The site on this target, a PRC-barrel domain protein from Pseudomonadota, mixes acidic side chains with aromatic, aliphatic and proline surfaces along a strand and its neighbouring loops. A binder has to cover the nonpolar parts while leaving charges and backbone groups with either water or a partner.

Target sequence: MSQEIDHREIWDTAIASDLVGKILLVGASYFSADGTFIEQEQFYGRVLSASTDEGIVLELEGSRLGEEFTLPPDTRSIYRAAAGEYKLRSTGEVVVDPDFTATYNVQKHAG

Starting nanobody: QVQLVESGGGLVQAGGSLRLSCAASGFTSGIIMEGWYRQAPGKQRELVAAIWFNSFLNYADFVEGRFTISRGNAKNTVYLQMNSLSVEDTAVYYCATRALTRRRKPKRYWGQGTQVTVSS

A model of the two together, with the target as the first chain:
């Protein structure tokens, strides 16, 4: 039996520890309970904490100032960001030199 | 308002199985995490299993494939199927939920807990 190996750990402790205090830019894609795409949004904030028990907790900035958002404890989509300006399509905001980027799929509950 | 009601705990012999249920009410859409934690006497509360974003599952290492978290289709109910139980699994099991908020910090909600006791 052969298979191709994905080299990214679900929870990479080195990435997780380096995230704390850093700016993370997130793309979230939302799907209905039956899997139909609803919308995508982008947001960013400072990582307050990162652990397997509590997930990755952000203090959001910009248009979502004062909000928190918690991401699952999954570092596979988290990459160091290339330097530059990132324009958020969902809000029009420009984020300069975020430290990391990530993407997540969110399936909404029925009801 | 928001209520989490656990059921399914009890006494079971080692090697046996139990299925815990958590019925949630008072929530609107916006739940980001549903999970189970446990606390044994003299120990800290620890994560057992969680569903994030209604799709991503994570399990504590000690679960070792013995437990399965799942969600009921028709209701706001989350299950924990526990197989191959051992005395080390004896604890109070708590259902927990985190809701997405727009203006305030995320709120975390807890059930009152259900006792699971595994005898040899």
């Amino acid at each position: 039996m052969s298979q191709e190996i994905d080299h990214r750990e679900i929870w990479d402790t080195a990435i997780a520890s380096d995230l704390v205090g850093k700016i993370l830019l997130v793309g979230a894609s939302y799907f209905s309970a039956d899997g139909t795409f609803i919308e995508q949004e982008q947001f960013y904030g400072r990582v307050l904490s990162a652990s397997t028990d509590e997930g990755i907790v952000l203090e959001l900035e910009g248009s979502r100032l004062g909000e928190e958002f918690t991401l699952p404890p999954d570092t596979r989509s988290i990459y160091r960001a290339a330097a530059g300006e990132y324009k958020l399509r969902s809000t029009g905001e420009v984020v300069v030199d975020p430290d990391f980027t990530a993407t997540y799929n969110v399936q909404k509950h029925a009801g | 308002q928001v209520q989490l009601v656990e059921s399914g705990g009890g006494l079971v012999q080692a090697g046996g199985s139990l299925r815990l249920s958590c019925a949630a009410s008072g929530f609107t859409s916006g739940i980001i995490m549903e999970g189970w934690y446990r606390q044994a006497p003299g120990k800290q509360r620890e994560l057992v299993a969680a569903i994030w974003f209604n799709s991503f599952l994570n399990y504590a290492d000690f679960v070792e494939g013995r437990f399965t978290i799942s969600r009921g289709n028709a209701k706001n109910t989350v299950y924990l199927q526990m197989n191959s139980l051992s005395v080390e699994d004896t604890a109070v099991y708590y259902c927990a939920t985190r809701a997405l908020t727009r203006r305030r910090k995320p709120k975390r909600y807890w059930g009152q807990g259900t006792q699971v006791t595994v005898s040899s």

All structures and binding outcomes here are computed, and none has been tested experimentally. Numbering runs sequentially along each chain, without an antibody scheme. Each mutant is made from the current lead, the best binder so far, which is initially the starting nanobody.

## Position 100

The first mutant, Leu100Ile in CDR3, is predicted to bind about as tightly as the current lead. Both isomers rest against target Phe69, so moving the branch point seems to matter little. Leu100 stays.

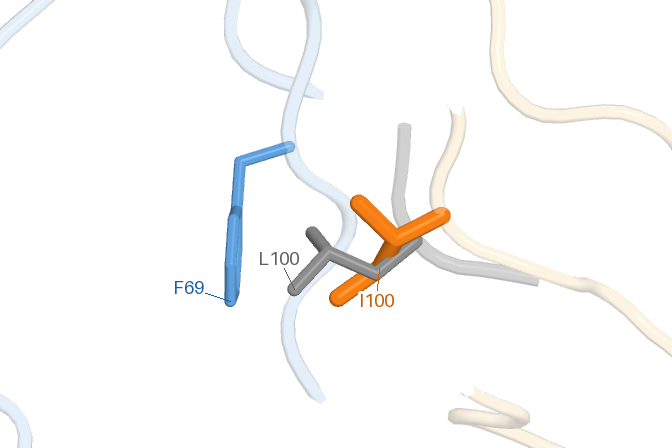
Leu100Ile beside target Phe69, with the old side chain gray, the new one orange and target residues blue. These views use one predicted model apiece and draw its polar contacts as dashes; the text counts only contacts that most of the models share.

## Position 58

Bearing Asn58Tyr in CDR2, the binder is expected to bind far less strongly. Asn58 lies against target Pro73, and the mutant cannot be placed reliably on the target. The ring may be too bulky here, and Asn58 stays.

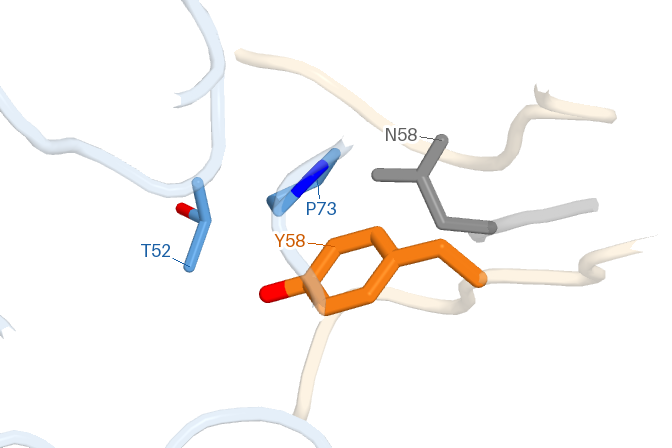
Asn58Tyr with target Thr52 and Pro73.

## Positions 54 and 103

With Asn54Asp + Arg103Leu, modelled binding comes out far weaker. In the lead, CDR2's Asn54 touches target Gln107 and His109 and hydrogen-bonds to the Lys108 backbone, while CDR3's Arg103 grazes target Gly66 and Glu67. The mutant's placement is uncertain. Both mutations make the binder more negative, plausibly a liability near an acidic surface, but their effects cannot be separated. Neither is kept.

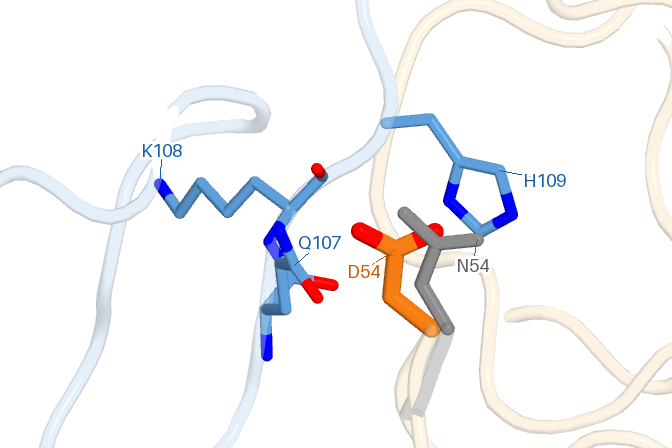
Asn54Asp, laid onto the lead's pose, with target Gln107, Lys108 and His109.

## Positions 52 and 54

The change is Trp52Leu + Asn54Ser in CDR2, and the predicted hold is far looser. Trp52 spreads over target Glu54, Gly55 and Thr70 through Pro73, a surface that leucine probably cannot cover. No dependable complex emerges, and serine may share the blame. Both mutations are dropped.

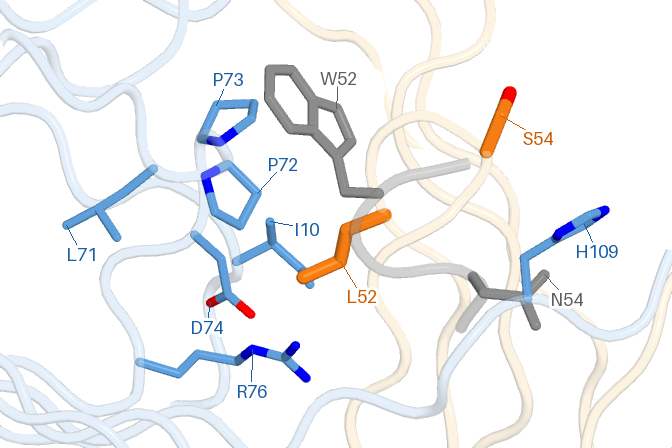
Trp52Leu + Asn54Ser with target residues including Leu71, Pro72, Pro73 and His109.

## Position 98

Next is Arg98Ile in CDR3, which gives a far tighter predicted binder. Arg98 makes a salt bridge and a backbone hydrogen bond with target Glu54, whereas isoleucine has no steady target contact.

Elsewhere, binder Ile32 gains target Phe69, binder Asn54 gains target Tyr104, and binder Arg104 pairs with target Glu41. Binder Ile31 and Glu34 lose interactions with target His109, and binder Leu47 leaves target Asp53. The benefit may therefore come from how the whole interface settles, which can outweigh a salt bridge. This mutant becomes the current lead.

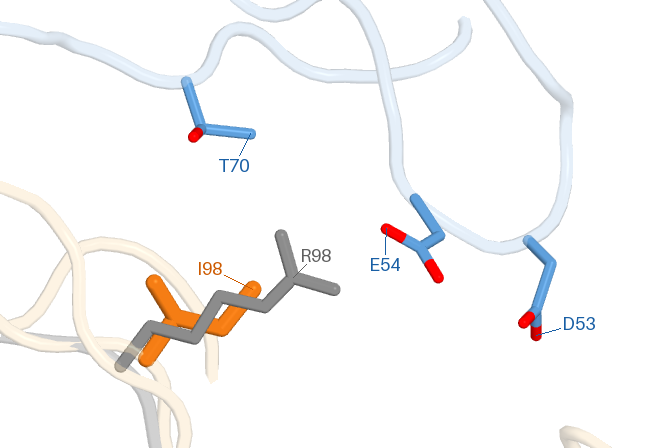
Arg98Ile with target Asp53, Glu54 and Thr70.

## Positions 58 and 104

Carrying Asn58Phe + Arg104Asp, the binder is predicted to bind far less strongly. Asn58 only brushes target Thr52 and Pro73, but CDR3's Arg104 forms salt bridges with target Glu41 and Glu67, despite the nearby like charge of target Arg64. The mutant has no reliable pose. Bulk at 58, charge reversal at 104 or both could be responsible, and neither is kept.

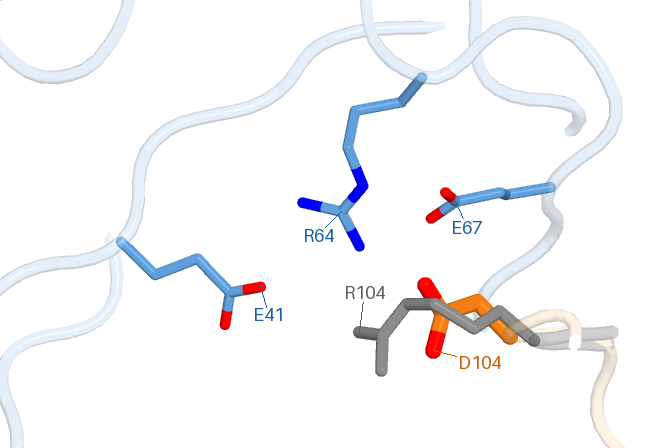
Arg104Asp, laid onto the lead's pose, with target Glu41, Arg64 and Glu67.

## Position 104

With Arg104Gly, computed binding comes out far weaker. The backbone hydrogen bond to target Glu68 survives, but the salt bridges and the packing against target Glu67 disappear. In this lead the side chain appears to matter, and Arg104 stays.

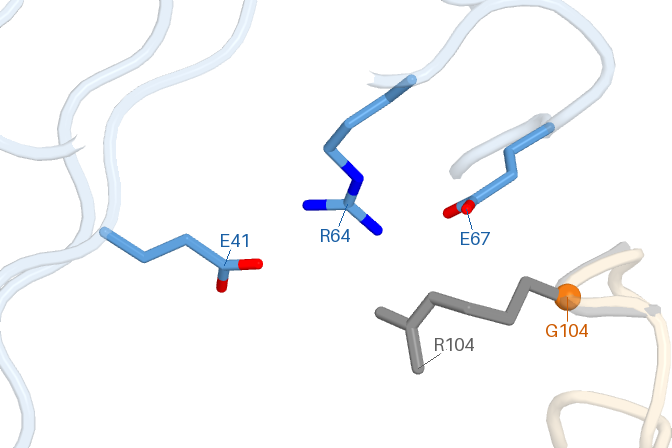
Arg104Gly with target Glu41, Arg64 and Glu67.

## Position 32

The mutation is Ile32Met in CDR1, and the predicted hold is about the same. Either side chain covers target Phe69 and Thr70. Binder Arg108 gains a hydrogen bond to the target Asp53 backbone, perhaps offsetting the loss of binder Leu100's contact with Phe69 and binder Arg104's bridge to target Glu41. Ile32 stays.

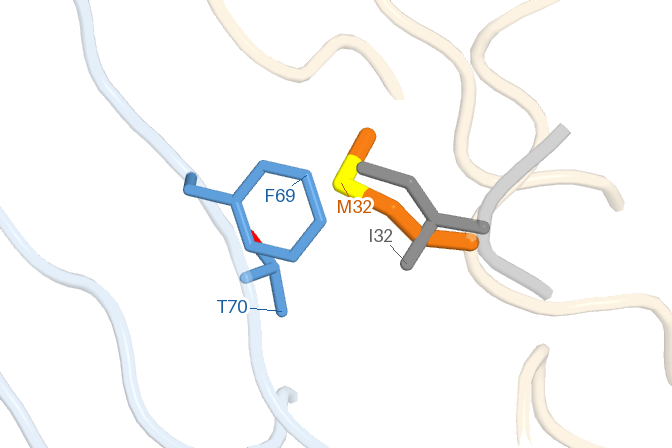
Ile32Met with target Phe69 and Thr70.

## Position 106

Pro106Leu in CDR3 yields a looser predicted binder. Leucine keeps proline's contacts with target Glu68 and Phe69 and adds Thr70, while binder Leu47 regains target Asp53. However, binder Ile32, Phe53 and Leu100 lose target Thr70, Leu71 and Phe69, respectively. In these surroundings the larger side chain seems to displace its neighbours, and the lead is unchanged.

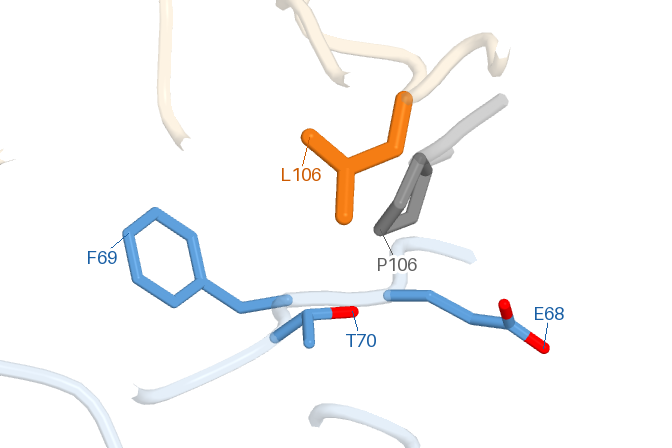
Pro106Leu with target Glu68, Phe69 and Thr70.

## Position 106 again

Bearing Pro106Val, the binder is expected to bind more strongly. Valine still touches target Glu68 and Phe69, and its backbone now hydrogen-bonds to Glu68. Binder Lys105 also gains a bond to the target Gly66 backbone. Proline lacks an amide hydrogen, so valine plausibly supplies one while being compact enough to fit. This is the new lead.

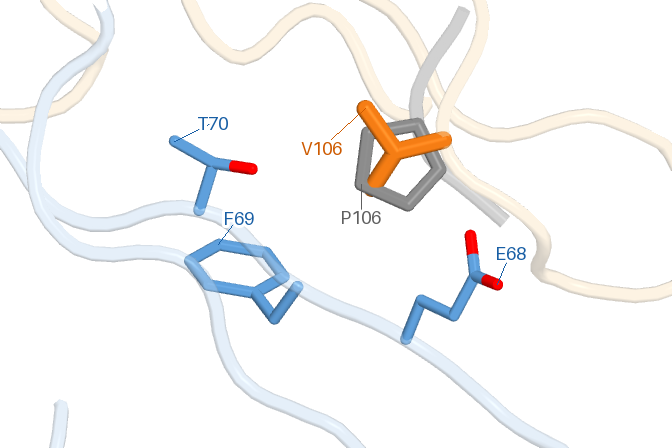
Pro106Val with target Glu68, Phe69 and Thr70.

## Position 104 again

With Arg104Phe, predicted binding comes out far weaker. Phenylalanine cannot replace arginine's salt bridges to target Glu41 and Glu67, and a nonpolar ring probably sits badly among these charges, although no trustworthy pose shows this. Arg104 stays.

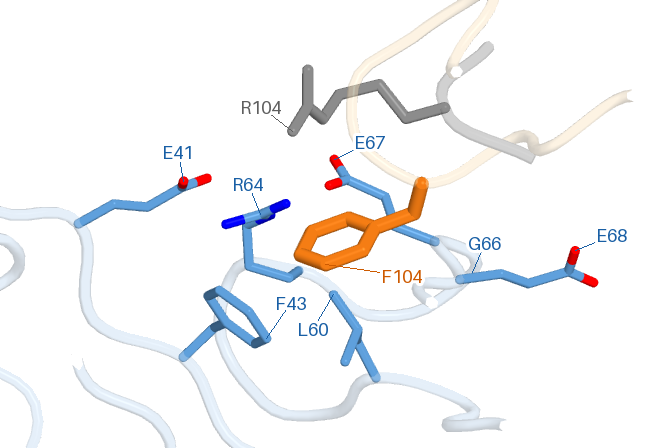
Arg104Phe, laid onto the lead's pose, with target residues including Glu41, Arg64 and Glu67.

## Position 58 again

The change is Asn58Asp, and the modelled hold is essentially unaltered. Both residues skim target Thr52 and Pro73. Binder Phe53 gains target Tyr104, while binder Ile32 and Trp52 lose target Thr70 and Gly55, respectively. Set beside the aromatic mutants, this suggests that size matters more than charge at 58. Asn58 is retained.

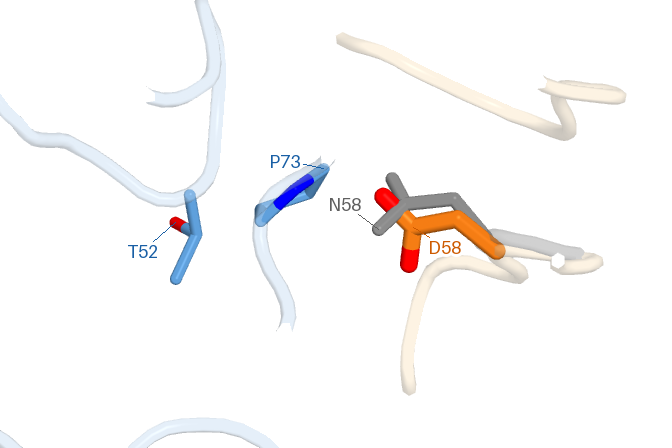
Asn58Asp with target Thr52 and Pro73.

## Position 53

Phe53Gln in CDR2 produces a far looser predicted binder. Phenylalanine sits in a nonpolar patch formed by target Phe69, Leu71, Pro72 and Val106. Glutamine instead hydrogen-bonds to target Thr70, and the binder adopts a different pose. Polar bonds apparently do not repay the lost packing, so Phe53 stays.

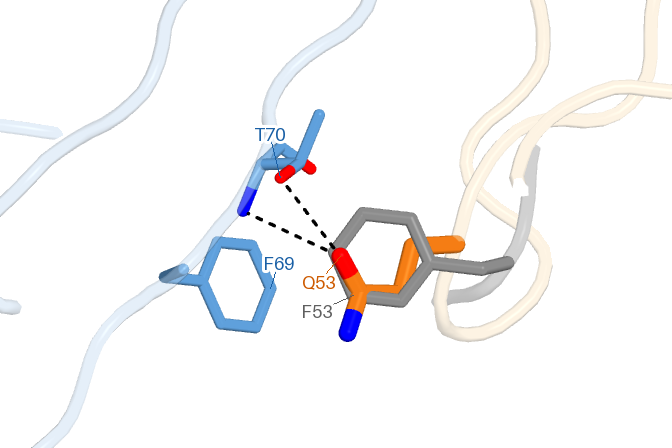
Phe53Gln, with the lead laid onto the mutant's pose, beside target Phe69 and Thr70.

## Positions 32 and 104

Carrying Ile32Leu + Arg104Gly, the binder is predicted to bind with roughly unchanged strength. Leucine keeps target Phe69 and Thr70, glycine keeps only the backbone bond to target Glu68, and binder Asn58 settles against target Pro73.

The contacts do not explain why glycine, so costly before, is now tolerated. Leu32 may compensate, or binder Val106 may lessen the reliance on arginine. The lead is unchanged.

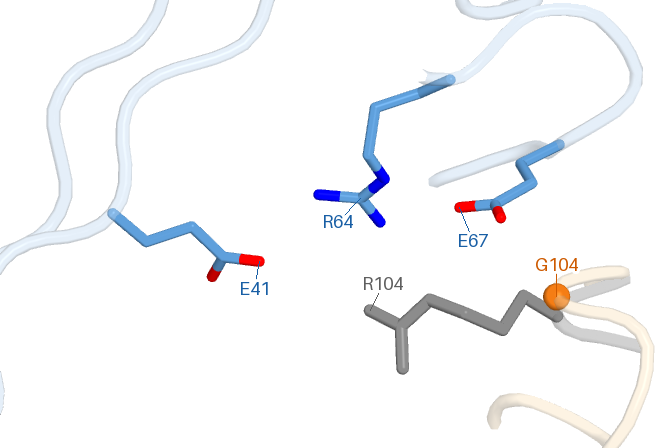
Arg104Gly with target Glu41, Arg64 and Glu67.

## Position 52

With Trp52Tyr, computed binding comes out far weaker. Tryptophan spans target Gly55 and Thr70 through Pro73, whereas the tyrosine mutant finds no convincing placement. Aromatic character alone seems insufficient without the breadth of the indole. Trp52 stays.

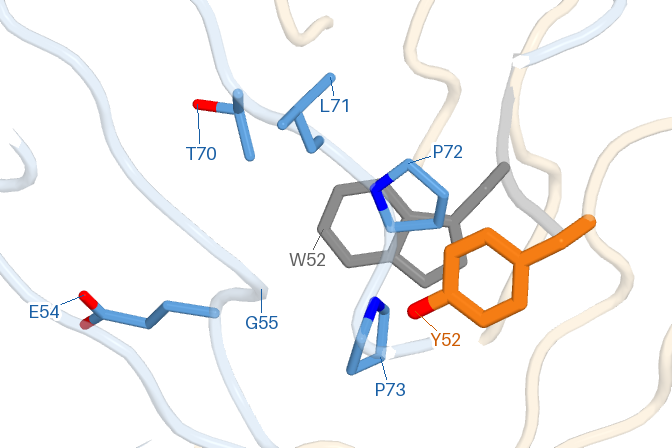
Trp52Tyr with target Glu54, Gly55 and Thr70 through Pro73.

## Position 53 again

The mutation is Phe53Met, and the expected hold is far looser. Methionine is nonpolar, yet no reliable model shows it taking over the ring's contacts with target Phe69, Leu71, Pro72 and Val106. Together with glutamine, this suggests that the patch needs a flat, rigid hydrophobe. Phe53 stays.

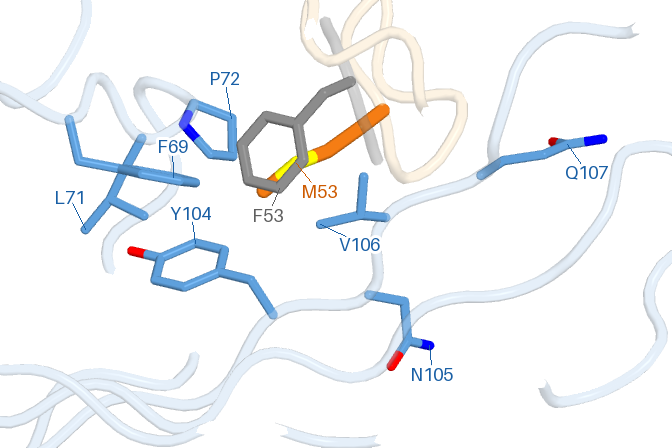
Phe53Met with target residues including Phe69, Leu71, Pro72 and Val106.

## Positions 32 and 106

Ile32Leu + Val106Leu gives a tighter predicted binder than the current lead. Leu32 still covers target Phe69 and Thr70. Leu106 keeps valine's contacts, including the backbone bond to target Glu68, and extends to target Val57 and Thr70. Binder Tyr37 now packs against and hydrogen-bonds to target Asp53, and binder Ile98 meets target Glu54.

This mutant differs from the unfavourable Pro106Leu mutant only at position 32, so Leu32 helps when leucine occupies 106. Both touch the same target residues, suggesting that their shapes must fit together. Both mutations are kept.

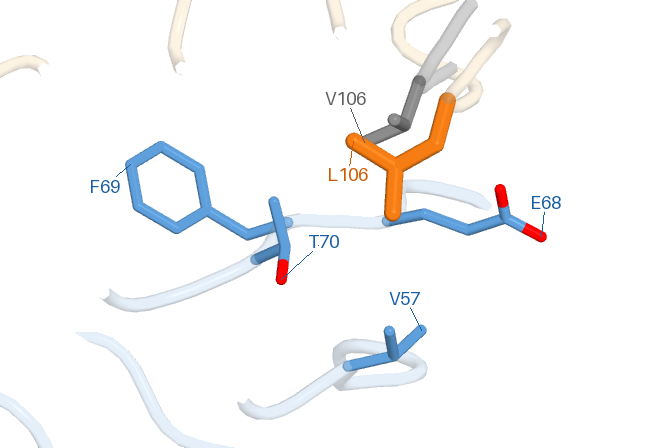
Val106Leu with target Val57, Glu68, Phe69 and Thr70.

## What the target wants

The best design overall carries Ile32Leu + Arg98Ile + Pro106Leu and is predicted to bind far more tightly than the start, with a confidently modelled interface.

Final sequence: QVQLVESGGGLVQAGGSLRLSCAASGFTSGILMEGWYRQAPGKQRELVAAIWFNSFLNYADFVEGRFTISRGNAKNTVYLQMNSLSVEDTAVYYCATIALTRRRKLKRYWGQGTQVTVSS

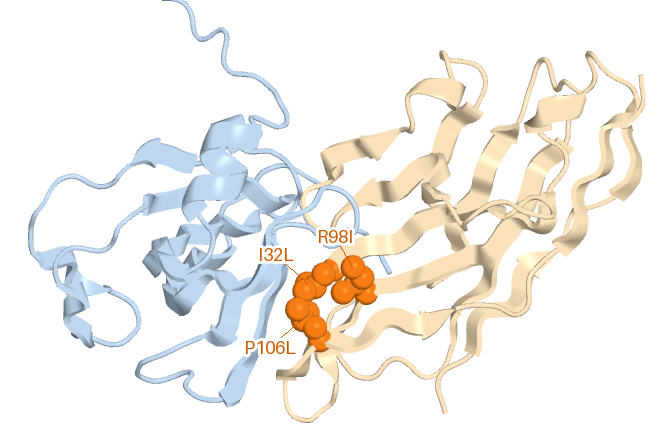
The final complex, with the target pale blue, the binder pale orange and side chains that differ from the start as orange spheres.

The predictions favor an aromatic CDR2, with Trp52 across target Thr70 through Pro73 and Phe53 in the adjoining nonpolar patch. Binder Phe56 extends this surface, though it is never varied. Along target Glu68 through Thr70, they favor leucines at both binder positions 32 and 106, with backbone hydrogen bonds from CDR3. On the binder, isoleucine is preferred to arginine at 98, while arginine remains the safest choice at 104, where glycine is tolerated in only one setting.

The binder changes to avoid, on these predictions, are smaller side chains at 52, flexible or polar ones at 53, aromatic rings at 58 or 104, and leucine at 106 while 32 is still isoleucine.